Q: The target is a metallo-beta-lactamase domain-containing protein from Bacteroidales: MNEKAIIRLVRNATLKINYAGHTILVDPVFADKGTLQSALGVYKTPRVHLVMPISEITEGVDMVLLTHNHIDHYEPSVKQYLPKDIPFYTQPQDKDTLVQDGFTSVEVIEGNKEMGNLIIYRTTGHHGFGLIGQMMGPVSGYVLMAEGLPTVYIMGDCKWEPYILEIVEKYRPDYIVVNSGGAVFPEFSKIGGCIIPDEEEVMAMLDALPTHIKLIAVHMDAIDHCQTTREILRNEARHHGADMSRLIIPEDGESIIL

The starting binder is a nanobody, numbered sequentially rather than by an antibody scheme: QVQLVESGGGLVQAGGSLRLSCAASGFQFDVFSMNWFRRAPGKEREFVAAIDTEDDETFYTDSVQGRFTISRDHAKNTVSLQMNSLRPEDTAVYYCAATDLEGFLLQLYWGQGTRVTVSA

Computed backbone of the complex, before any changes:
């Protein structure tokens, strides 16, 4: 019996996913409102509280996927709440940090990782273009695949670009999780724009992608450099005339049954 | 302590040239991206040019492409901006800036600025 696949938005980019008999935590951030260093130095981060206790977030979690080692995707308090031997999957550049933090089962997914009927692929992309993209450093995504379940592509903090279409053609996802916060560093916005998709880019994705693919838009309303809010994204989609059944915009704590 | 000191500003006729220089100290010069920004009277500060840590790759705003050249001397810890074919629209205070790349935490360090005036 295959269970339904469930994606729960914890906050920002932190996801709790039930998939193929596994409970997967993506990009864990457990820090309370205002306790982290902010991206712009204007507002302390995160800008909102967790809507559930950390014990609920970690309950049943049997692995972690890390897209990249930025403080809004992985922060110091995480090591207090997860078992040191939890399977922790990451990109090459971030492994040493996780080992330094005391995790003993850190693995880089180079091609794929199979765990029963679950297959995980690590994808790459760009965390911005030009100079600002180079400054942001490497970023990964993950594709979750299992017989009898919808395929899920977690883009991470990757920009929309033609390379993403190659990933979509290769893995043929049914759902794409898009980090849609339109984050900017104002000093560089005119030469590099946003370092993750904004509302206009999400509309471009909907236009370009096969119509059966649904987007799950996250990474909004929590970090001070994110200029795209849920309200901005909804308004842009309505103005664009988007098929709203293809664009899922969860609230913090909301579960999406795939 | 990071210090950035610009020099080379002045008054020049349209079509002329100037070379700005920025002396940097107090940091590992090779691991920073070095930048020039400018602020014209009544306008917001805008990006002009950058030279990145990776193989000294250069970036320019569209309005200066082909006229300005950024370069750096790793031995002297200086970054320079050669400005050719100057236009009155290039009149601004020019700022040297160093960018510390710590993933999410983007920090900018600024010089005091040097004034460039291009007369018609």
């Amino acid at each position: 019996m295959n269970e339904k696949a469930i994606i729960r938005l914890v906050r920002n980019a932190t996801l709790k996913i039930n998939y193929a008999g596994h409970t997967i935590l993506v990009d864990p951030v457990f820090a309370d409102k205002g306790t982290l260093q902010s991206a712009l130095g204007v507002y302390k981060t995160p800008r909102v509280h967790l809507v559930m206790p950390i014990s609920e977030i970690t309950e049943g979690v049997d692995m972690v996927l890390l897209t990249h080692n930025h403080i809004d995707h992985y922060e110091p308090s995480v090591k207090q709440y997860l078992p040191k031997d939890i399977p922790f999957y990451t990109q090459p550049q971030d492994k040493d940090t996780l080992v330094q933090d005391g995790f003993t089962s850190v693995e880089v997914i180079e091609g794929n990782k199979e765990m029963g009927n679950l297959i995980i692929y690590r994808t790459t992309g760009h965390h911005g273009f030009g100079l600002i993209g180079q400054m942001m450093g490497p970023v990964s995504g993950y594709v979750l695949m299992a017989e009898g379940l919808p395929t899920v592509y977690i883009m991470g903090d990757c920009k929309w670009e033609p390379y993403i279409l190659e990933i979509v053609e290769k893995y043929r996802p049914d759902y794409i999780v898009v980090n849609s916060g339109g984050a900017v560093f104002p000093e560089f916005s005119k030469i590099g724009g946003c370092i993750i998709p904004d509302e206009e880019e999400v509309m471009a994705m909907l236009d370009a992608l096969p119509t059966h693919i649904k987007l799950i838009a996250v990474h909004m309303d929590a970090i001070d450099h994110c200029q795209t809010t849920r309200e901005i994204l909804r308004n842009e989609a309505r103005h664009h005339g988007a098929d709203m059944s293809r664009l899922i915009i969860p609230e913090d704590g909301e579960s999406i049954i795939l | 302590q990071v210090q950035l000191v610009e020099s080379g500003g002045g008054l020049v006729q349209a079509g002329g040239s100037l070379r700005l220089s920025c002396a940097a100290s107090g940091f590992q010069f090779d691991v920073f991206s070095m930048n020039w920004f400018r602020r014209a009277p009544g306008k917001e500060r805008e990006f002009v040019a950058a030279i990145d840590t990776e193989d000294d790759e250069t970036f320019y705003t569209d309005s200066v492409q082909g006229r300005f050249t950024i370069s750096r001397d790793h031995a002297k810890n200086t970054v320079s901006l050669q400005m050719n074919s100057l236009r009155p629209e290039d009149t601004a205070v020019y700022y040297c800036a160093a960018t510390d790349l710590e993933g999410f935490l983007l920090q900018l360090y600024w010089g005091q600025g040097t004034r460039v005036t291009v007369s018609a």

A: All structures and binding changes here are computed predictions, not measurements.

Q: Should I prioritize a binder carrying p.Asn35Ile and p.Leu106Asn?

A: No, predicted binding falls, so the starting binder remains the template. Its Leu106, in CDR3, rests against target Met135, Phe185 and Phe188, while its Asn35, in CDR1, only grazes target Leu131 and Phe188. A polar asparagine may suit that greasy patch poorly, but this design cannot be placed reliably, so its contacts are unknown.

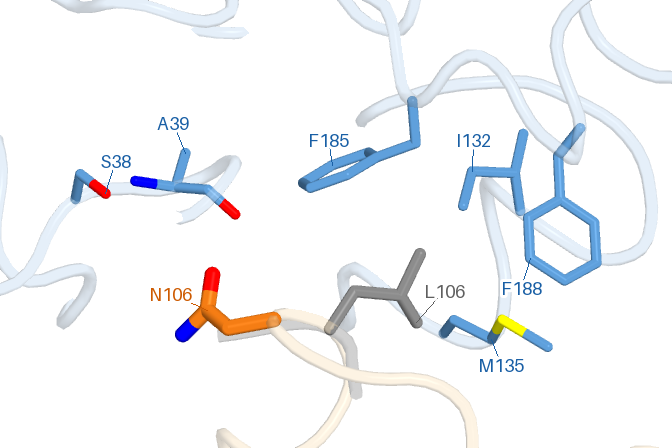
p.Leu106Asn overlaid on the template's pose near target Met135, Phe185 and Phe188, with the old side chain gray, the new orange and target residues blue. Each close-up shows one of several predicted models, with close polar atoms joined by dashes; the text goes by what most predictions agree on, which may be fewer bonds.

Q: Would p.Asn35Trp, p.Phe104Val and p.Leu106Met hurt the binder's grip?

A: No, predicted binding holds about steady, and the template stays. The pose shifts, with binder Trp35 reaching target Leu131, Met135, Phe188 and Ile191. Binder Val104 keeps only target Ile71 from the phenylalanine's broad contacts, adding a backbone hydrogen bond there, and binder Met106 moves to target His70. Gains and losses may cancel.

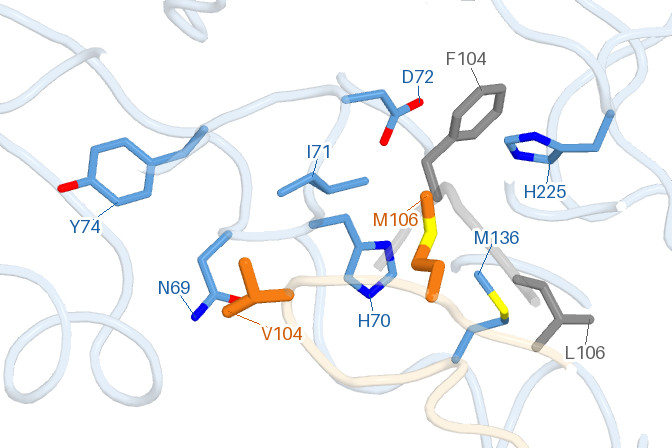
p.Phe104Val and p.Leu106Met near target His70 and Ile71, with the old binder overlaid on the new pose.

Q: Is binding lower or higher after p.Phe59Ser and p.Thr99Ile?

A: Much lower, the model predicts. In the template, CDR2's Phe59 covers target Gly130 and Leu131, and CDR3's Thr99 meets target Met135. Losing the aromatic ring could be costly, but no dependable pose emerges to show what happens.

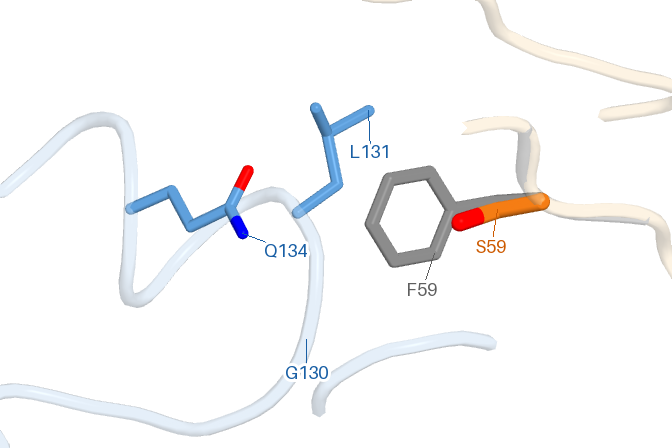
p.Phe59Ser overlaid on the template's pose near target Gly130, Leu131 and Gln134.

Q: Does a design with p.Asp52Ser and p.Leu105Ile deserve priority?

A: Yes, predicted binding rises, and it becomes the template. In CDR2, Asp52 holds a charge against the target's hydrophobic Leu131, whereas serine hydrogen-bonds to target Gln134, plausibly a better match. Binder Glu54 also settles against that glutamine. Binder Ile105 touches target Gln37 as the leucine does, though neither edit is tested alone.

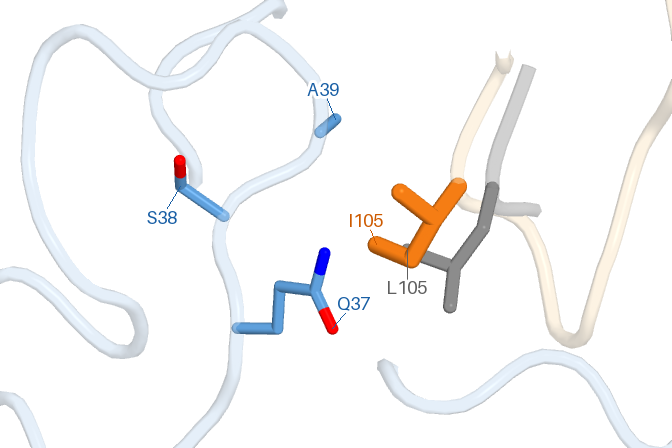
p.Leu105Ile beside target Gln37, Ser38 and Ala39.

Q: Would p.Leu101Val with p.Phe104Gly weaken the grip?

A: No, a large improvement is predicted, and both edits join the template. Binder Val101 keeps the leucine's contacts with target Met135 and Met136. Binder Gly104 gives up the ring's packing around target His70, Asp72 and His225, while binder Ile105 gains target Ala39. Contacts alone don't explain the gain; perhaps smaller residues let CDR3 settle more comfortably.

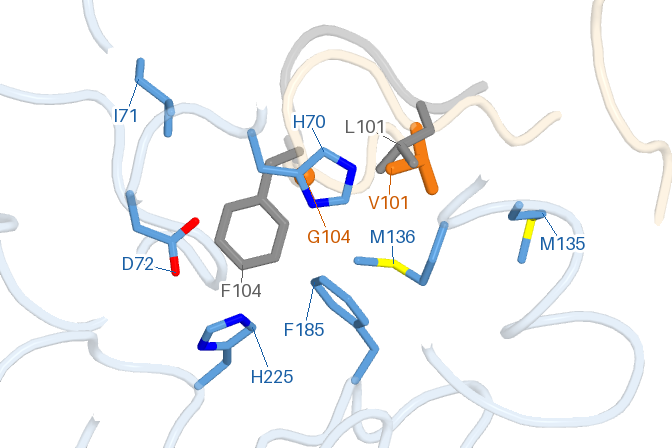
p.Phe104Gly and p.Leu101Val among target His70, Met135, Met136 and His225.

Q: Does binding go down or up with p.Ser33Ile, p.Gly104Leu and p.Leu108His?

A: Neither; it is predicted to be essentially the same, so the template stands. Binder Ile33 presses on target Leu131 and Met135, which serine only skims. Binder Leu104 fills space by target His70 and His225, and binder His108 adds a hydrogen bond to target Glu187. Possibly offsetting this, binder Gly103 and Ile105 lose their hold on target Ile71.

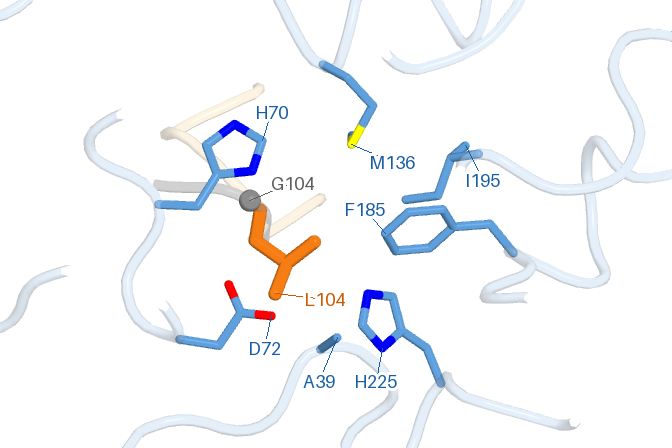
p.Gly104Leu among target Ala39, His70, Phe185 and His225.

Q: Should I favor p.Asp100Arg, p.Gly103Arg and p.Leu108Ile when choosing what to make?

A: Yes, modelled binding improves, making this the template. Binder Arg103 keeps the glycine's backbone bond to target Ile71 and adds hydrogen bonds to the backbone of target Asn69 and Tyr74. Its long reach and many donors may explain the gain, though the edits come together. Binder Arg100 merely brushes target Met135, and binder Ile108 retains target Glu187.

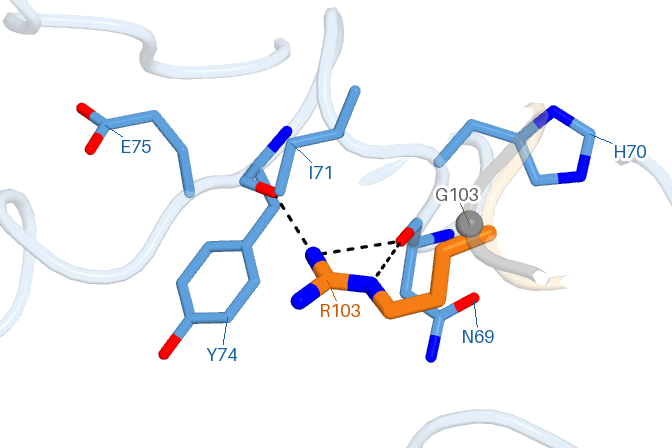
p.Gly103Arg beside target Asn69, Ile71 and Tyr74.

Q: Would p.Asn35Phe, p.Val101Phe and p.Arg103Gln loosen the binder's hold?

A: Yes, weaker binding is expected. Both new rings broaden the packing around target Met135 and Phe188, but binder Phe47 loses target Leu131 and Phe188, and binder Phe59 loses target Gly130. Binder Gln103 bonds to target Asn69 and Ile71 but misses Tyr74. The added bulk may displace useful contacts.

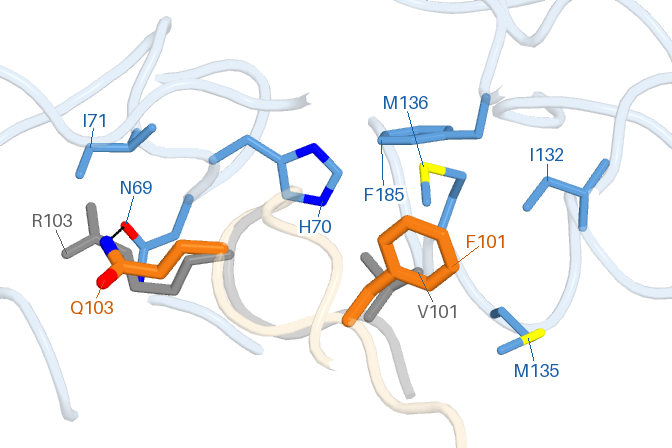
p.Arg103Gln and p.Val101Phe near target Asn69, Ile71, Met135 and Phe185.

Q: Is binding lower or higher after p.Thr99Ile, p.Arg103Ser and p.Leu106Tyr?

A: Lower, by prediction. Binder Ile99 adds target Met135, and binder Tyr106 gains hydrogen bonds with target Ala39 and Glu187. However, binder Ser103 lacks the arginine's bonds to target Asn69 and Tyr74, and the binder's framework Phe37 and Phe47 both leave target Phe188. Those losses apparently outweigh the additions.

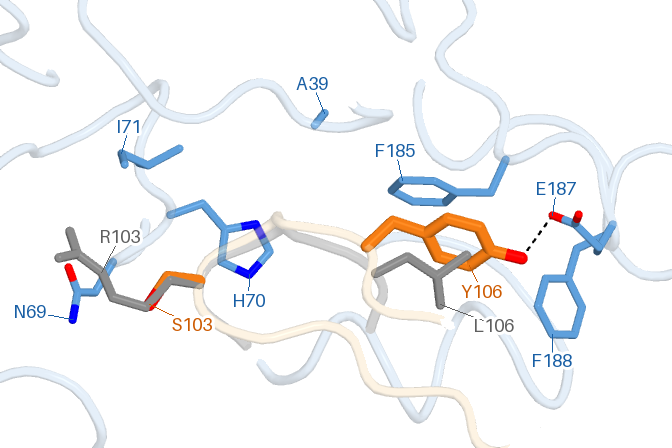
p.Leu106Tyr and p.Arg103Ser near target Ala39, Ile71, Glu187 and Phe188.

Q: Is there reason to prioritize p.Ser33Asp, p.Asn35Asp and p.Thr99Ser?

A: No particular reason; computed binding is about unchanged, and the template stays. Binder residue 33 still only skims target Leu131 and Met135. Binder Asp35 sits more snugly on target Phe188, which binder Ser99 touches as the threonine does. These modest changes in size seem tolerated, despite the added charge.

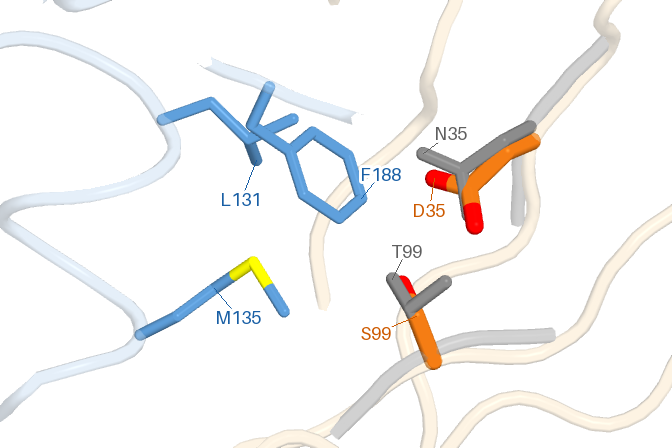
p.Thr99Ser and p.Asn35Asp beside target Leu131, Met135 and Phe188.

Q: Would p.Ala50Trp and p.Gly104Ser hurt the grip?

A: Yes, predicted binding weakens sharply. In CDR2, Trp50 meets target Leu131 as alanine does, but nearby binder Ser52 and Glu54 lose target Gln134, suggesting crowding. Binder Ser104 contacts target His70 and hydrogen-bonds to target His225, yet may sacrifice glycine's flexibility. Either edit could be responsible.

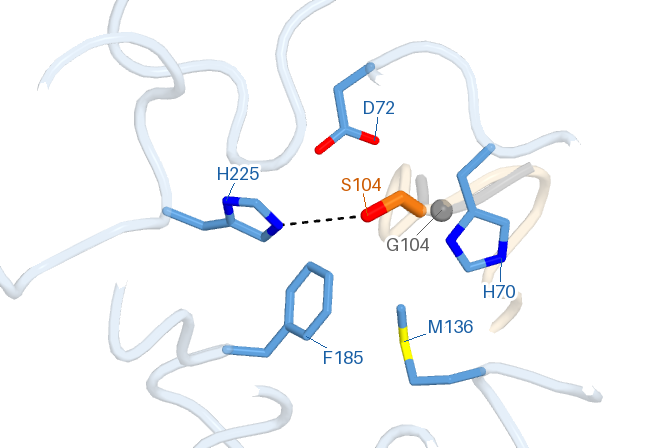
p.Gly104Ser near target His70, Asp72 and His225.

Q: Which way does binding move with p.Ser33Asp, p.Ser52Gly and p.Phe59Arg?

A: Far lower, in the model. Binder Asp33 now leans on target Met135, but binder Gly52 has no hydroxyl for target Gln134. Binder Arg59 leaves target Gly130 and Leu131 to bond with the backbone of target Ile191. CDR2 probably loses much of its purchase on the target helix carrying Leu131 and Gln134.

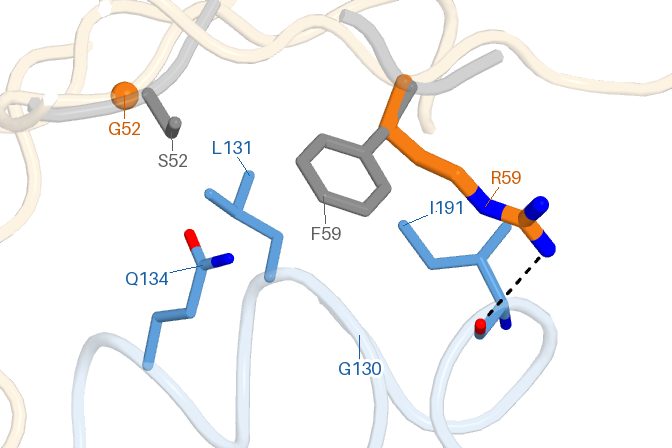
p.Phe59Arg and p.Ser52Gly near target Leu131, Gln134 and Ile191.

Q: Should p.Glu54Tyr with p.Phe59Val be a priority?

A: No, expected binding falls. Binder Tyr54 finds no lasting partner in place of target Gln134. Binder Val59 scarcely reaches target Leu131, which binder Phe47 also loses. Valine is hydrophobic but may be too short to replace the ring.

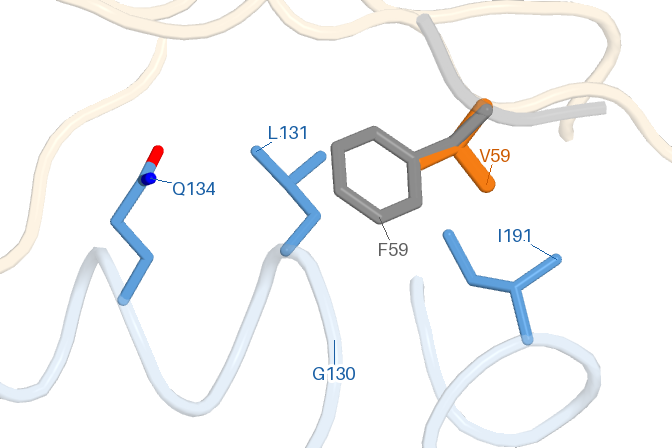
p.Phe59Val near target Gly130, Leu131 and Ile191.

Q: Would p.Phe59Gln and p.Ile105Val cost the binder some grip?

A: Yes, the prediction is weaker binding. Binder Gln59 trades the ring's packing for a hydrogen bond to target Leu131's backbone and contact with target Ile191, while binder Ser52 and Glu54 lose target Gln134. The shorter binder Val105 keeps target Gln37 but drops Ile71. The new bond seems poor compensation.

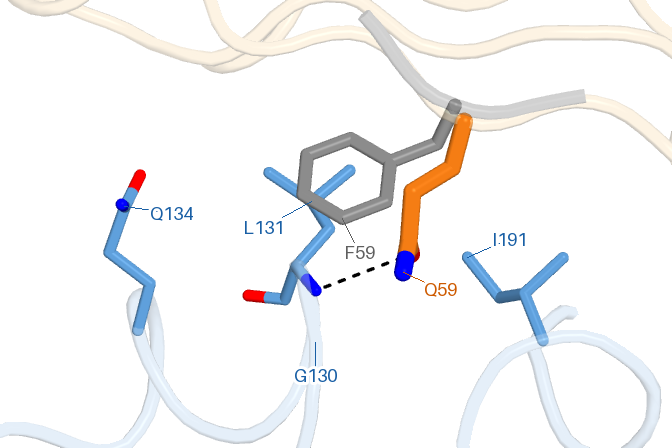
p.Phe59Gln beside target Leu131, Gln134 and Ile191.

Q: Is binding weaker or stronger after p.Arg100Ile, p.Arg103Met and p.Gly104His?

A: Much weaker, as modelled. Binder residue 100 has little contact to lose, but binder Met103 forfeits the hydrogen bonds to target Asn69, Ile71 and Tyr74. Binder His104 lodges against target His70, Asp72 and His225, bonding to the last, which apparently cannot replace that anchor.

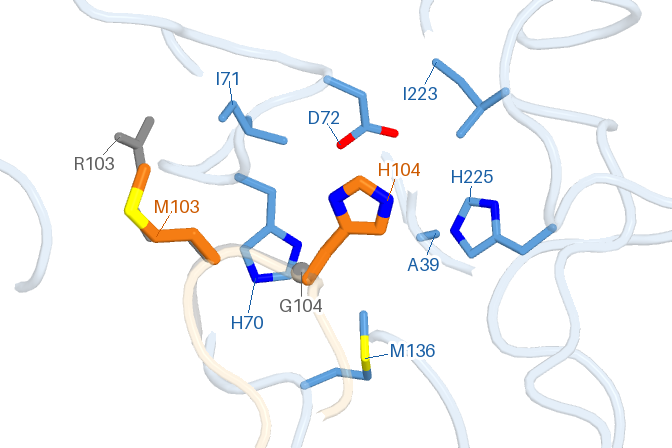
p.Gly104His and p.Arg103Met among target His70, Ile71, Asp72 and His225.

Q: Should I prioritize p.Glu54Tyr with p.Val101Leu?

A: No, predicted binding drops. Here binder Tyr54 retains target Gln134, and binder Leu101 adds target Phe185 to Met135 and Met136. These contacts offer no clear reason for the decline.

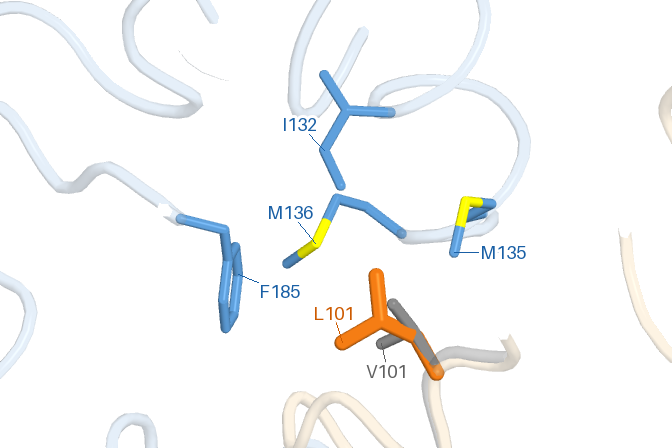
p.Val101Leu near target Met135, Met136 and Phe185.

Q: Would p.Phe59His with p.Val101Leu hurt binding?

A: Yes, it is expected to weaken. The more polar binder His59 keeps target Leu131 but loses Gly130, and binder Leu101 again reaches target Phe185. Both designs restoring this leucine fare worse, suggesting that valine fits better, though neither isolates it.

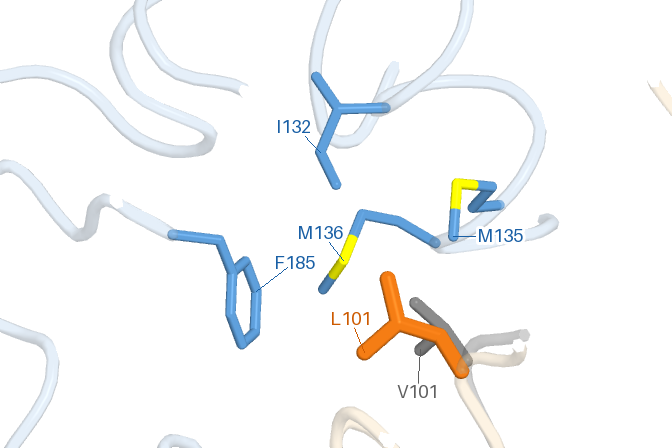
p.Val101Leu beside target Ile132, Met135, Met136 and Phe185.

Q: Which design is best overall?

A: The template carrying p.Asp52Ser, p.Asp100Arg, p.Leu101Val, p.Gly103Arg, p.Phe104Gly, p.Leu105Ile and p.Leu108Ile. It has a confidently modelled interface and is predicted to bind far better than the start: QVQLVESGGGLVQAGGSLRLSCAASGFQFDVFSMNWFRRAPGKEREFVAAISTEDDETFYTDSVQGRFTISRDHAKNTVSLQMNSLRPEDTAVYYCAATRVERGILQIYWGQGTRVTVSA

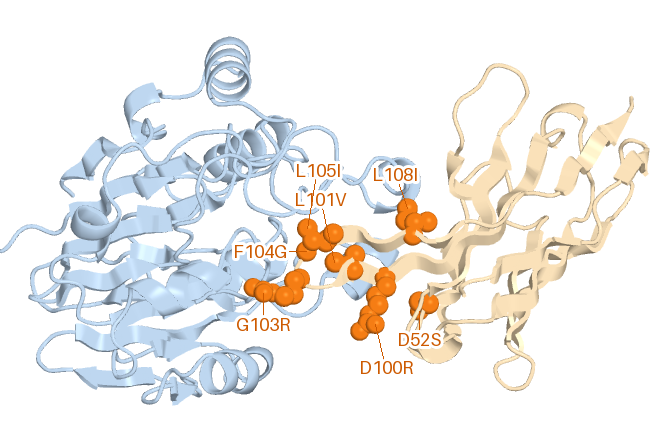
The whole final complex, with the target pale blue, the binder pale orange and side chains differing from the start as orange spheres.

Q: What does this target want from a binder?

A: The predictions favor hydrophobic cover for target Leu131, Met135, Phe185 and Phe188, supplied by binder Phe37, Phe47, Ala50, Phe59, Val101 and Leu106. Around that core they favor hydrogen bonds, from binder Ser52 and Glu57 to target Gln134, and from the binder's long Arg103 to the backbone of target Asn69, Ile71 and Tyr74. Next to it, binder Gly104 leaves room and binder Ile105 spans target Gln37 and Ile71.

Because the edits come in groups, individual effects remain inferences. Still, the predictions argue against replacing binder Phe59 or Arg103, enlarging binder positions 50 or 101, or putting polar side chains at 104 or 106. Extra contacts do not appear to help when they displace those already holding the interface.